# Mutating a minibinder against a GrpB family protein

The target, a GrpB family protein from Actinomycetes: MVDHALHEIQADSLKKEYGQALARAGVEVVAIEHVGSTAVPGLAAKPVIDCDIVVATDQVVPASEVLIGLGFQPLGELGIPRRWAFQEPPRLAGTNTYVIVDGSLSLRNHIRLRDTLRNNTELRDRYGAVKLAVGAAAGSIEEYGRGKNAVIQEILATAGLTECERRVIDAAQIPPREDMPR

The starting binder, 73 residues long: MKINEKIFRYFWRQAKKLFAPGYGYRFMKLFRDQLEKRFPDNDDDDEDLNFKIMKDLFNLLLPIFQQKMESLF

Predicted structure:
Amino acid sequence: MVDHALHEIQADSLKKEYGQALARAGVEVVAIEHVGSTAVPGLAAKPVIDCDIVVATDQVVPASEVLIGLGFQPLGELGIPRRWAFQEPPRLAGTNTYVIVDGSLSLRNHIRLRDTLRNNTELRDRYGAVKLAVGAAAGSIEEYGRGKNAVIQEILATAGLTECERRVIDAAQIPPREDMPR
Amino acid sequence: MKINEKIFRYFWRQAKKLFAPGYGYRFMKLFRDQLEKRFPDNDDDDEDLNFKIMKDLFNLLLPIFQQKMESLF
């Protein structure tokens, strides 16, 4: 309860800063969404405020330029379509911000996971317990991700994502590329 | 901008050891893009300098990439 109230204050502060900068630049924004574990009351969470700046495709570049002007370094999509990642400036340590296209699978993943866990306390608490158990036992980020995957897939299925959509989200099922990037 | 491809291939092999299938490629794509942005005047003939630049950038980007690929939940 207390930790969520603090996270909501931090997220509201981010939304205000981004909203003002985007409006000043004339960028049309569909929404600025608090997502991730800190957006779910009662869910065990690392203290990272995840924020999606939701735009139409033609606003991705203008929105990204606003973030660059705020000190962010653009990292590209990193193989996740229509979701642009950034390295935050030091003053915004503890945050994670994406520019993300309205209607994208990436956005649906973020929103459906959040909303499902907000509205299903049994599933939320079960997921929180899995995260804590996996976090205590995992020796690597890969082990941590695998330990959570079954529950994440259950949450996505409960949220109405298709098997095909869930496979795309689970990038670990994509065959490895053996050729060096060019 | 010239990237020393022998040294880049060494770091490609390290990335393949560190990541789940498919993720090493994505990381190395980021790595190449960032090398080109940050070191546009690089001369690939100086192997000691190229190795230091690539090692430092590889180590810088590794935790950032891992964070951005982790589930938000």
């Amino acid at each position: 309860m207390v930790d969520h109230a603090l996270h909501e204050i931090q997220a509201d502060s981010l939304k205000k800063e981004y909203g003002q900068a985007l409006a000043r630049a004339g960028v049309e924004v569909v929404a600025i969404e608090h997502v991730g574990s800190t957006a779910v009351p009662g869910l065990a969470a690392k203290p990272v405020i995840d924020c999606d700046i939701v735009v139409a495709t033609d606003q991705v570049v203008p929105a990204s330029e606003v973030l660059i002007g705020l000190g962010f370094q653009p990292l590209g999509e990193l193989g996740i379509p229509r979701r642009w990642a950034f390295q935050e400036p030091p003053r915004l340590a503890g945050t994670n911000t994406y520019v993300i296209v309205d209607g994208s699978l990436s956005l649906r993943n973020h929103i459906r996971l959040r909303d499902t866990l907000r509205n299903n306390t049994e599933l939320r608490d079960r997921y929180g317990a899995v995260k804590l158990a996996v976090g205590a036992a995992a020796g690597s980020i890969e082990e941590y991700g695998r330990g959570k995957n079954a529950v994440i897939q259950e949450i996505l299925a409960t949220a109405g994502l298709t098997e095909c959509e869930r496979r795309v989200i689970d990038a670990a099922q994509i065959p490895p590329r053996e050729d060096m990037p060019r | 901008m010239k990237i020393n491809e022998k040294i880049f291939r060494y770091f490609w092999r390290q990335a393949k050891k560190l990541f789940a299938p498919g993720y090493g490629y994505r990381f190395m794509k980021l790595f190449r893009d960032q090398l080109e942005k940050r070191f546009p005047d690089n001369d690939d003939d100086d192997e000691d300098l190229n190795f230091k630049i690539m090692k430092d950038l590889f180590n810088l980007l590794l935790p950032i990439f891992q964070q951005k690929m982790e589930s938000l939940f």

The binder had three helices and a short C-terminal tail. Its first two helices met a target loop running from P175 to R182, while its second and third lay against the target's L75, L78 and neighboring strands. The tail reached a pocket lined by target residues including G36, H110 and Y127.

All structures and binding outcomes described here came from computation, not measurement. Each variant was built on the incumbent, the best design so far, and compared with it. Mutations always refer to the binder.

## E70→S

E70, at the start of the tail, rested against the target's Y144. With serine there, predicted affinity was essentially unchanged, and the starting design remained the incumbent. S70 only grazed the target's K148, which suggested that the contact with Y144 was dispensable.

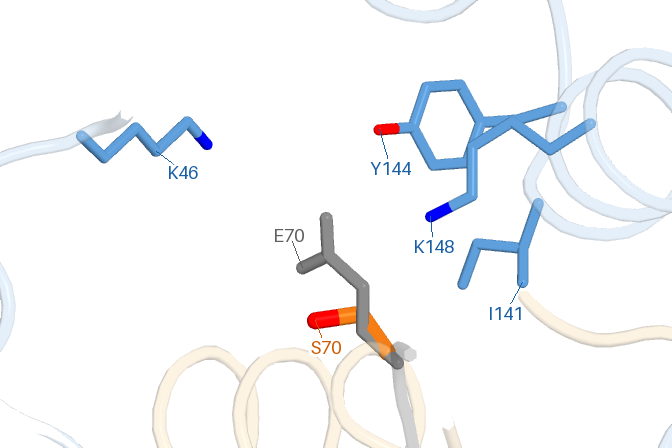
E70→S near target K46, I141, Y144 and K148, with the old side chain in gray, the new one in orange and target residues in blue. In every panel, a dashed line is a polar contact in that particular model; some don't hold up in repeat predictions, and the text doesn't count them.

## W12→R and K68→L

W12, in helix 1, lay against the target's D179, M180 and P181. K68, in helix 3, ran past the target's L75, L78 and A85, formed a salt bridge with E88, and hydrogen-bonded to N96 and the F86 backbone.

Predicted affinity decreased sharply, and the variant could not be placed reliably on the target. Leucine lacks lysine's charged tip and arginine lacks tryptophan's broad ring, so either mutation could have been responsible.

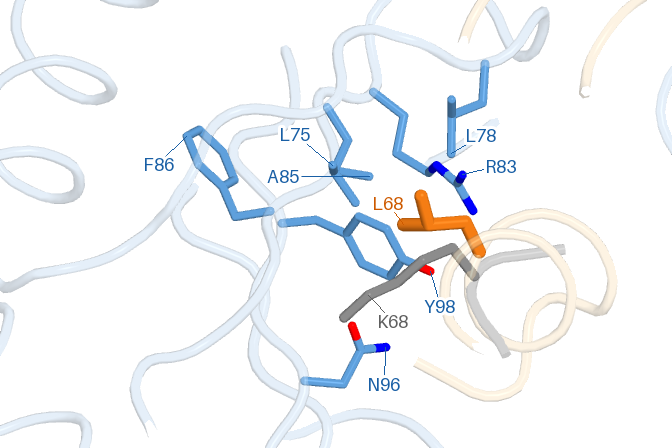
K68→L laid onto the earlier design's pose, among target L75, L78, A85, F86 and N96.

## R26→V and K68→Q

R26, in helix 2, touched the target's G79, and K68 held its network around the target's E88. This pair gave a far lower predicted affinity and no trustworthy binding geometry. Glutamine can donate hydrogen bonds but cannot form a salt bridge, while valine is short and poorly suited to helices. Their effects could not be separated.

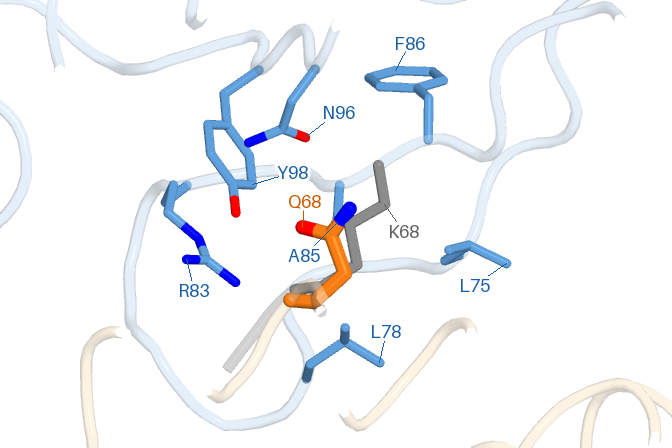
K68→Q laid onto the earlier design's pose, near target L75, L78, F86 and N96.

## G24→A

G24, in helix 2, had no lasting contact with the target. Predicted affinity increased with alanine, and this variant became the incumbent.

A24 made no lasting contact either, although nearby contacts shifted: the binder's Y25 moved from the target's R177 to E178, and its R32 gained a hydrogen bond to the R182 backbone. Alanine favors a helix more than glycine does, so it probably steadied the segment carrying these residues.

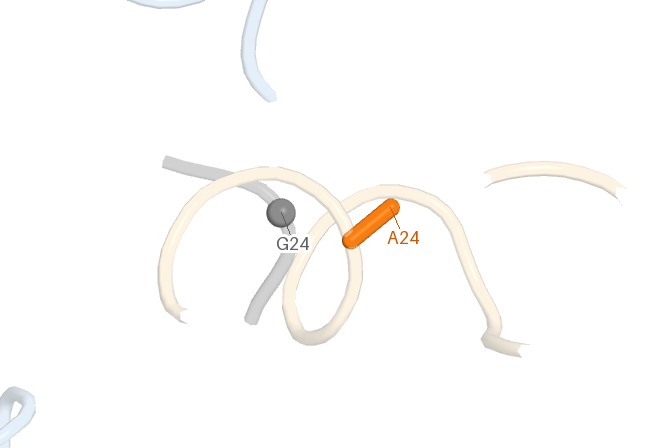
G24→A, with no target residue close enough to be drawn.

## Q34→Y and Q67→L

Q34, in helix 2, hydrogen-bonded to the backbone of the target's P74, and Q67, in helix 3, leaned on the target's N96. Replacing both lowered predicted affinity greatly and left the binder's position uncertain. Exchanging flexible amides for more hydrophobic groups may have suited these polar partners poorly, but neither mutation was tested alone.

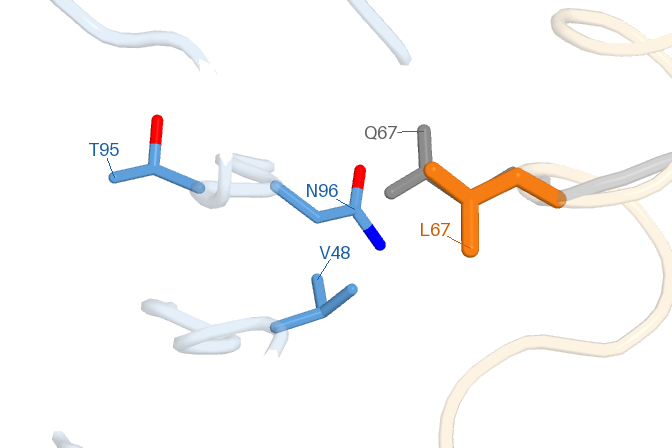
Q67→L beside target V48, T95 and N96.

## A20→S

A20, in the loop before helix 2, sat against the target's E142. The serine variant had a higher predicted affinity and became the incumbent, keeping A24.

S20 hydrogen-bonded to E142 through both its side chain and its backbone. A small hydroxyl suits a carboxylate partner and adds little bulk, which plausibly explained the gain. Farther away, the binder's L72 picked up hydrogen bonds to the target's S37 and a contact with D50, which may also have contributed.

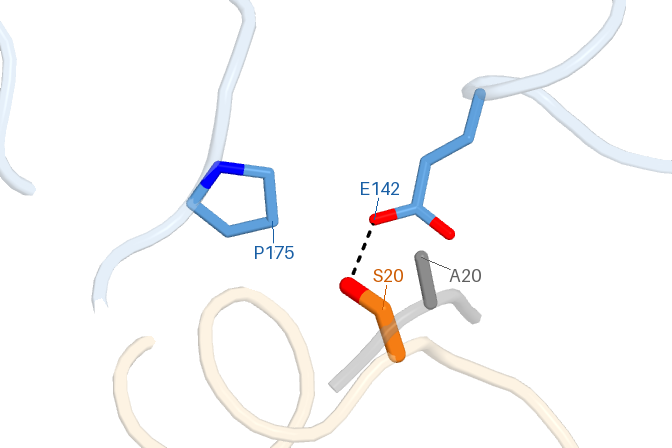
A20→S beside target E142 and P175.

## S71→N

S71, in the tail, brushed the target's K148 and I152. Predicted affinity decreased with asparagine, and the incumbent stood.

N71 added only a glancing contact with the target's Q173. Meanwhile, the backbone of the binder's F73 lost hydrogen bonds to the target's S37 and K131 and gained one to K148. The larger side chain may have nudged the end of the tail out of position.

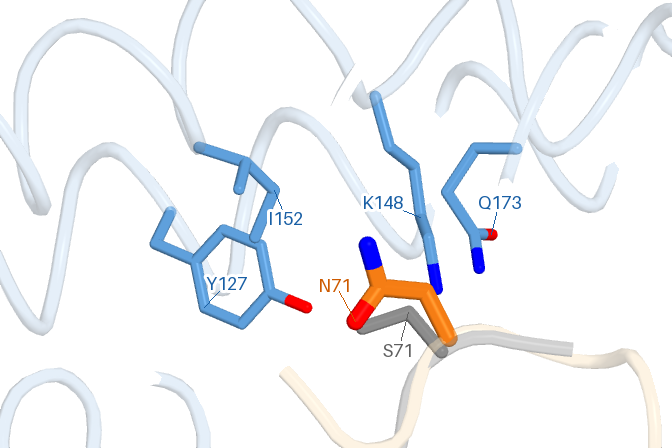
S71→N among target Y127, K148, I152 and Q173.

## Y10→K and L62→I

Neither Y10, in helix 1, nor L62, in helix 3, touched the target consistently. Predicted affinity stayed about level, and the pair was not carried forward. The new side chains also stayed clear of the target, which probably explained the tolerance.

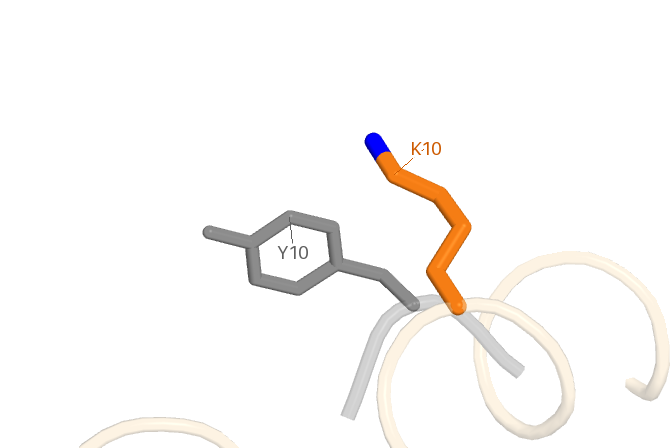
Y10→K, with no target residue near enough to be drawn.

## F73→W

F73, the binder's last residue, filled the pocket formed by the target's G36, V40, H110, L113, R114 and Y127. Its backbone hydrogen-bonded to S37, Y127 and K131.

With tryptophan, predicted affinity was lower. W73 lay outside the pocket, against the target's I169 and Q173, and the binder's L72 lost its contacts with S37 and D50. The double ring was probably too large for the space that phenylalanine had occupied.

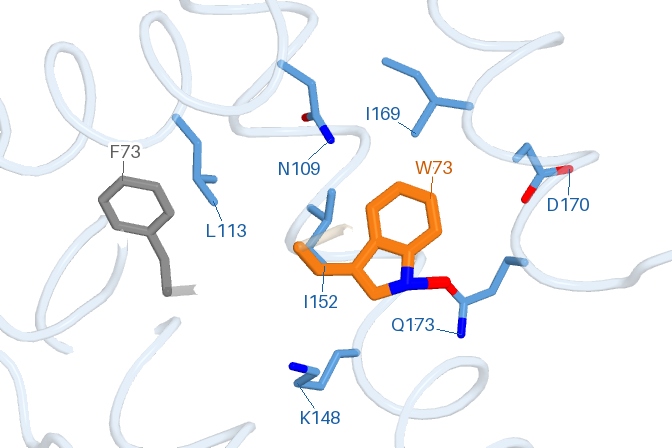
F73→W with the old binder laid onto the new pose, near target L113, K148, I152, I169 and Q173.

## K68→E

In the incumbent, K68 still lay along the target's L75 and L78, with its tip engaging E88, N96 and the F86 backbone. Reversing its charge caused a large decrease in predicted affinity, and no dependable pose emerged.

This single mutation showed that position 68 mattered in its own right. Glutamate would probably be repelled by E88, and it cannot donate a hydrogen bond to a backbone carbonyl.

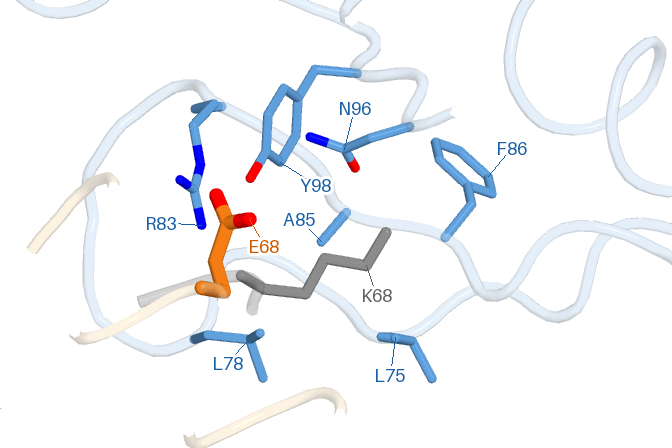
K68→E laid onto the earlier design's pose, among target L75, L78, R83, F86 and N96.

## R32→E and L62→I

R32, in helix 2, lay against the target's R182, bringing like charges together. L62 had no regular target contact. Predicted affinity increased, and both mutations joined A24 and S20 in the new incumbent.

E32 formed a salt bridge with R182, while I62 remained away from the target. Turning repulsion into attraction was the likelier explanation, especially as the earlier variant containing I62 had shown no gain. However, R32→E was never tested alone.

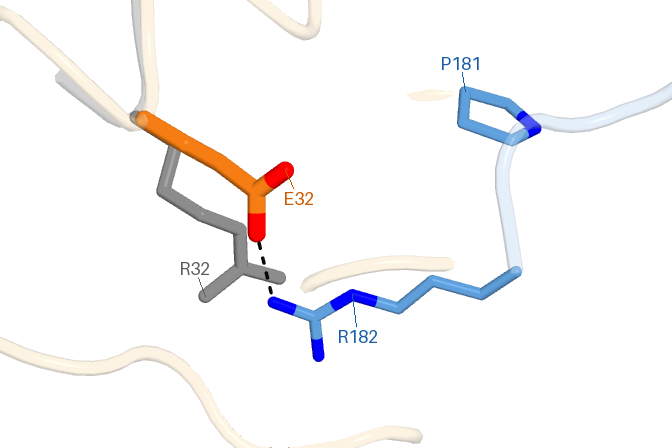
R32→E beside target P181 and R182.

## W12→Y and Y25→P

W12 covered the target's M180 and P181, while Y25, in helix 2, met E178 and P181. Predicted affinity was much lower for this variant.

Y12 kept tryptophan's contacts and added a hydrogen bond to the E178 backbone, but P25 scarcely reached E178. The binder's L72 also lost its hydrogen bonds to the target's S37. Proline removed an aromatic surface and could have distorted the helix, making it the stronger suspect, though Y12 may have shared the blame.

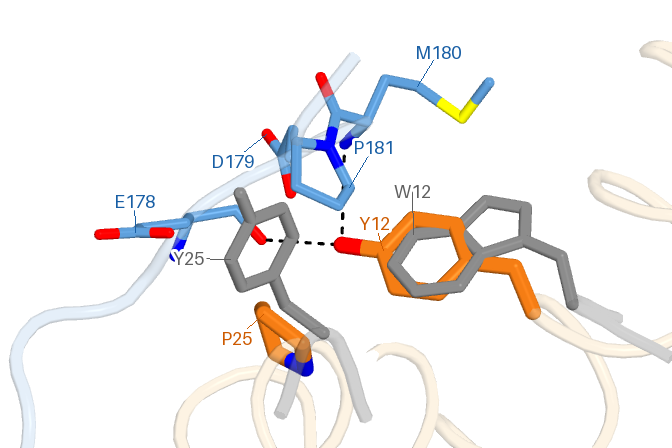
W12→Y and Y25→P along target E178, D179, M180 and P181.

## I3→L and Y23→F

I3, near the N-terminus, just reached the target's R182, and Y23, in helix 2, rested on the target's P175. Together the mutations decreased predicted affinity.

L3 gained a backbone hydrogen bond to R182, and F23 touched E142 as well as P175. These local contacts did not explain the decrease. The binder's distant L72 again lost its hold on the target's S37 and D50, but the link to either mutation was unclear.

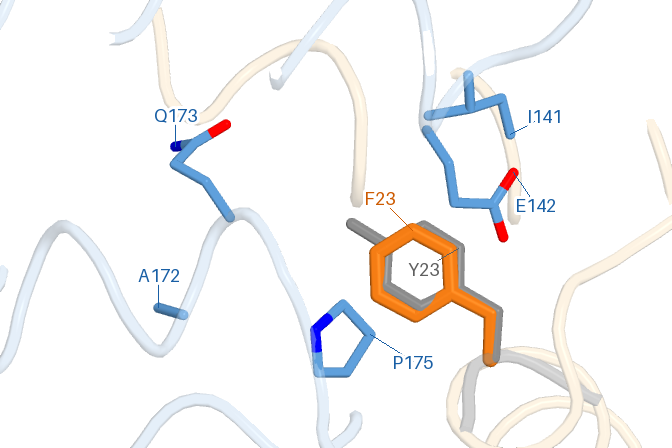
Y23→F among target I141, E142, A172, Q173 and P175.

## F8→Y

F8, in helix 1, lay across the target's M180, P181 and R182. Tyrosine made little difference to predicted affinity, so the incumbent was retained. Y8 kept the same contacts, suggesting that the ring did the work and the hydroxyl added little.

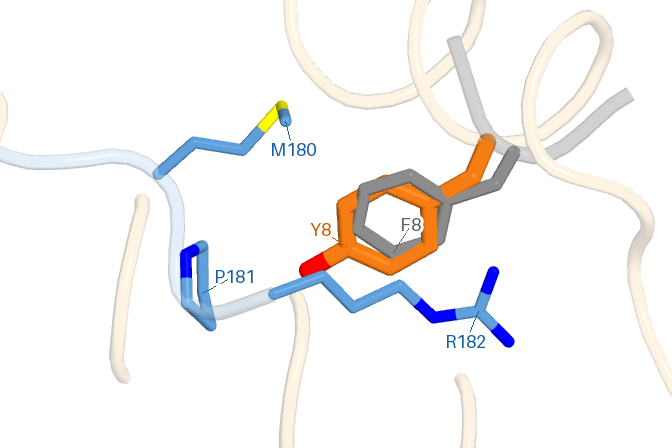
F8→Y against target M180, P181 and R182.

## E5→G and K68→Q

E5, in helix 1, made only slight contact with the target's R182, while K68 remained bridged to the target's E88. Predicted affinity decreased steeply.

G5 still skimmed R182. Q68 touched the target's L78 and A85 and hydrogen-bonded to N96 and Y98, but the salt bridge and the bond to the F86 backbone were gone. Loss of the positive charge fitted every variant tried at position 68, although glycine may also have loosened helix 1.

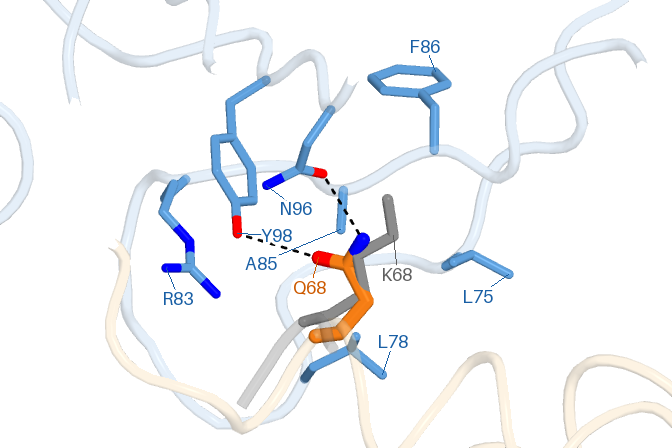
K68→Q among target L75, L78, A85, F86, N96 and Y98.

## The resulting design

The best design carried A20→S, G24→A, R32→E and L62→I. Its predicted affinity was far higher than that of the starting binder, and its interface was modelled with confidence.

Its sequence: MKINEKIFRYFWRQAKKLFSPGYAYRFMKLFEDQLEKRFPDNDDDDEDLNFKIMKDLFNLLIPIFQQKMESLF

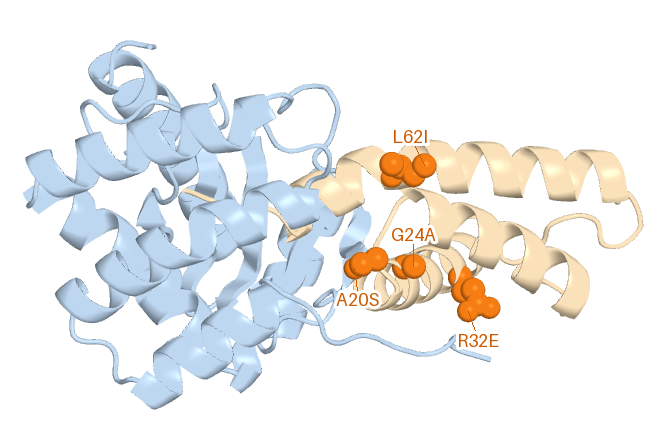
The whole final complex, with the target in pale blue, the binder in pale orange and the side chains that differ from the start as orange spheres.

## What this target wants from a binder

The predictions favored lysine at binder position 68, where a long aliphatic chain could lie along the target's L75 and L78 and deliver a positive charge to E88. In the tail, they favored phenylalanine at 73 for the pocket around the target's H110 and Y127, a small serine at 71, and L72 seated against S37.

Along the target's C-terminal loop, the best design placed aromatic rings at binder positions 8, 12 and 25, with phenylalanine or tyrosine serving equally at 8. The predictions also favored serine at 20 to hydrogen-bond with the target's E142, helix-forming alanine at 24, and probably an acidic residue at 32 opposite the target's R182.

They argued against reversing the charge at 68 or enlarging residues 71 and 73. On evidence from paired mutations only, they also discouraged neutral residues at 68, proline or glycine within the helices, and replacing the glutamines at 34 and 67 with hydrophobic side chains.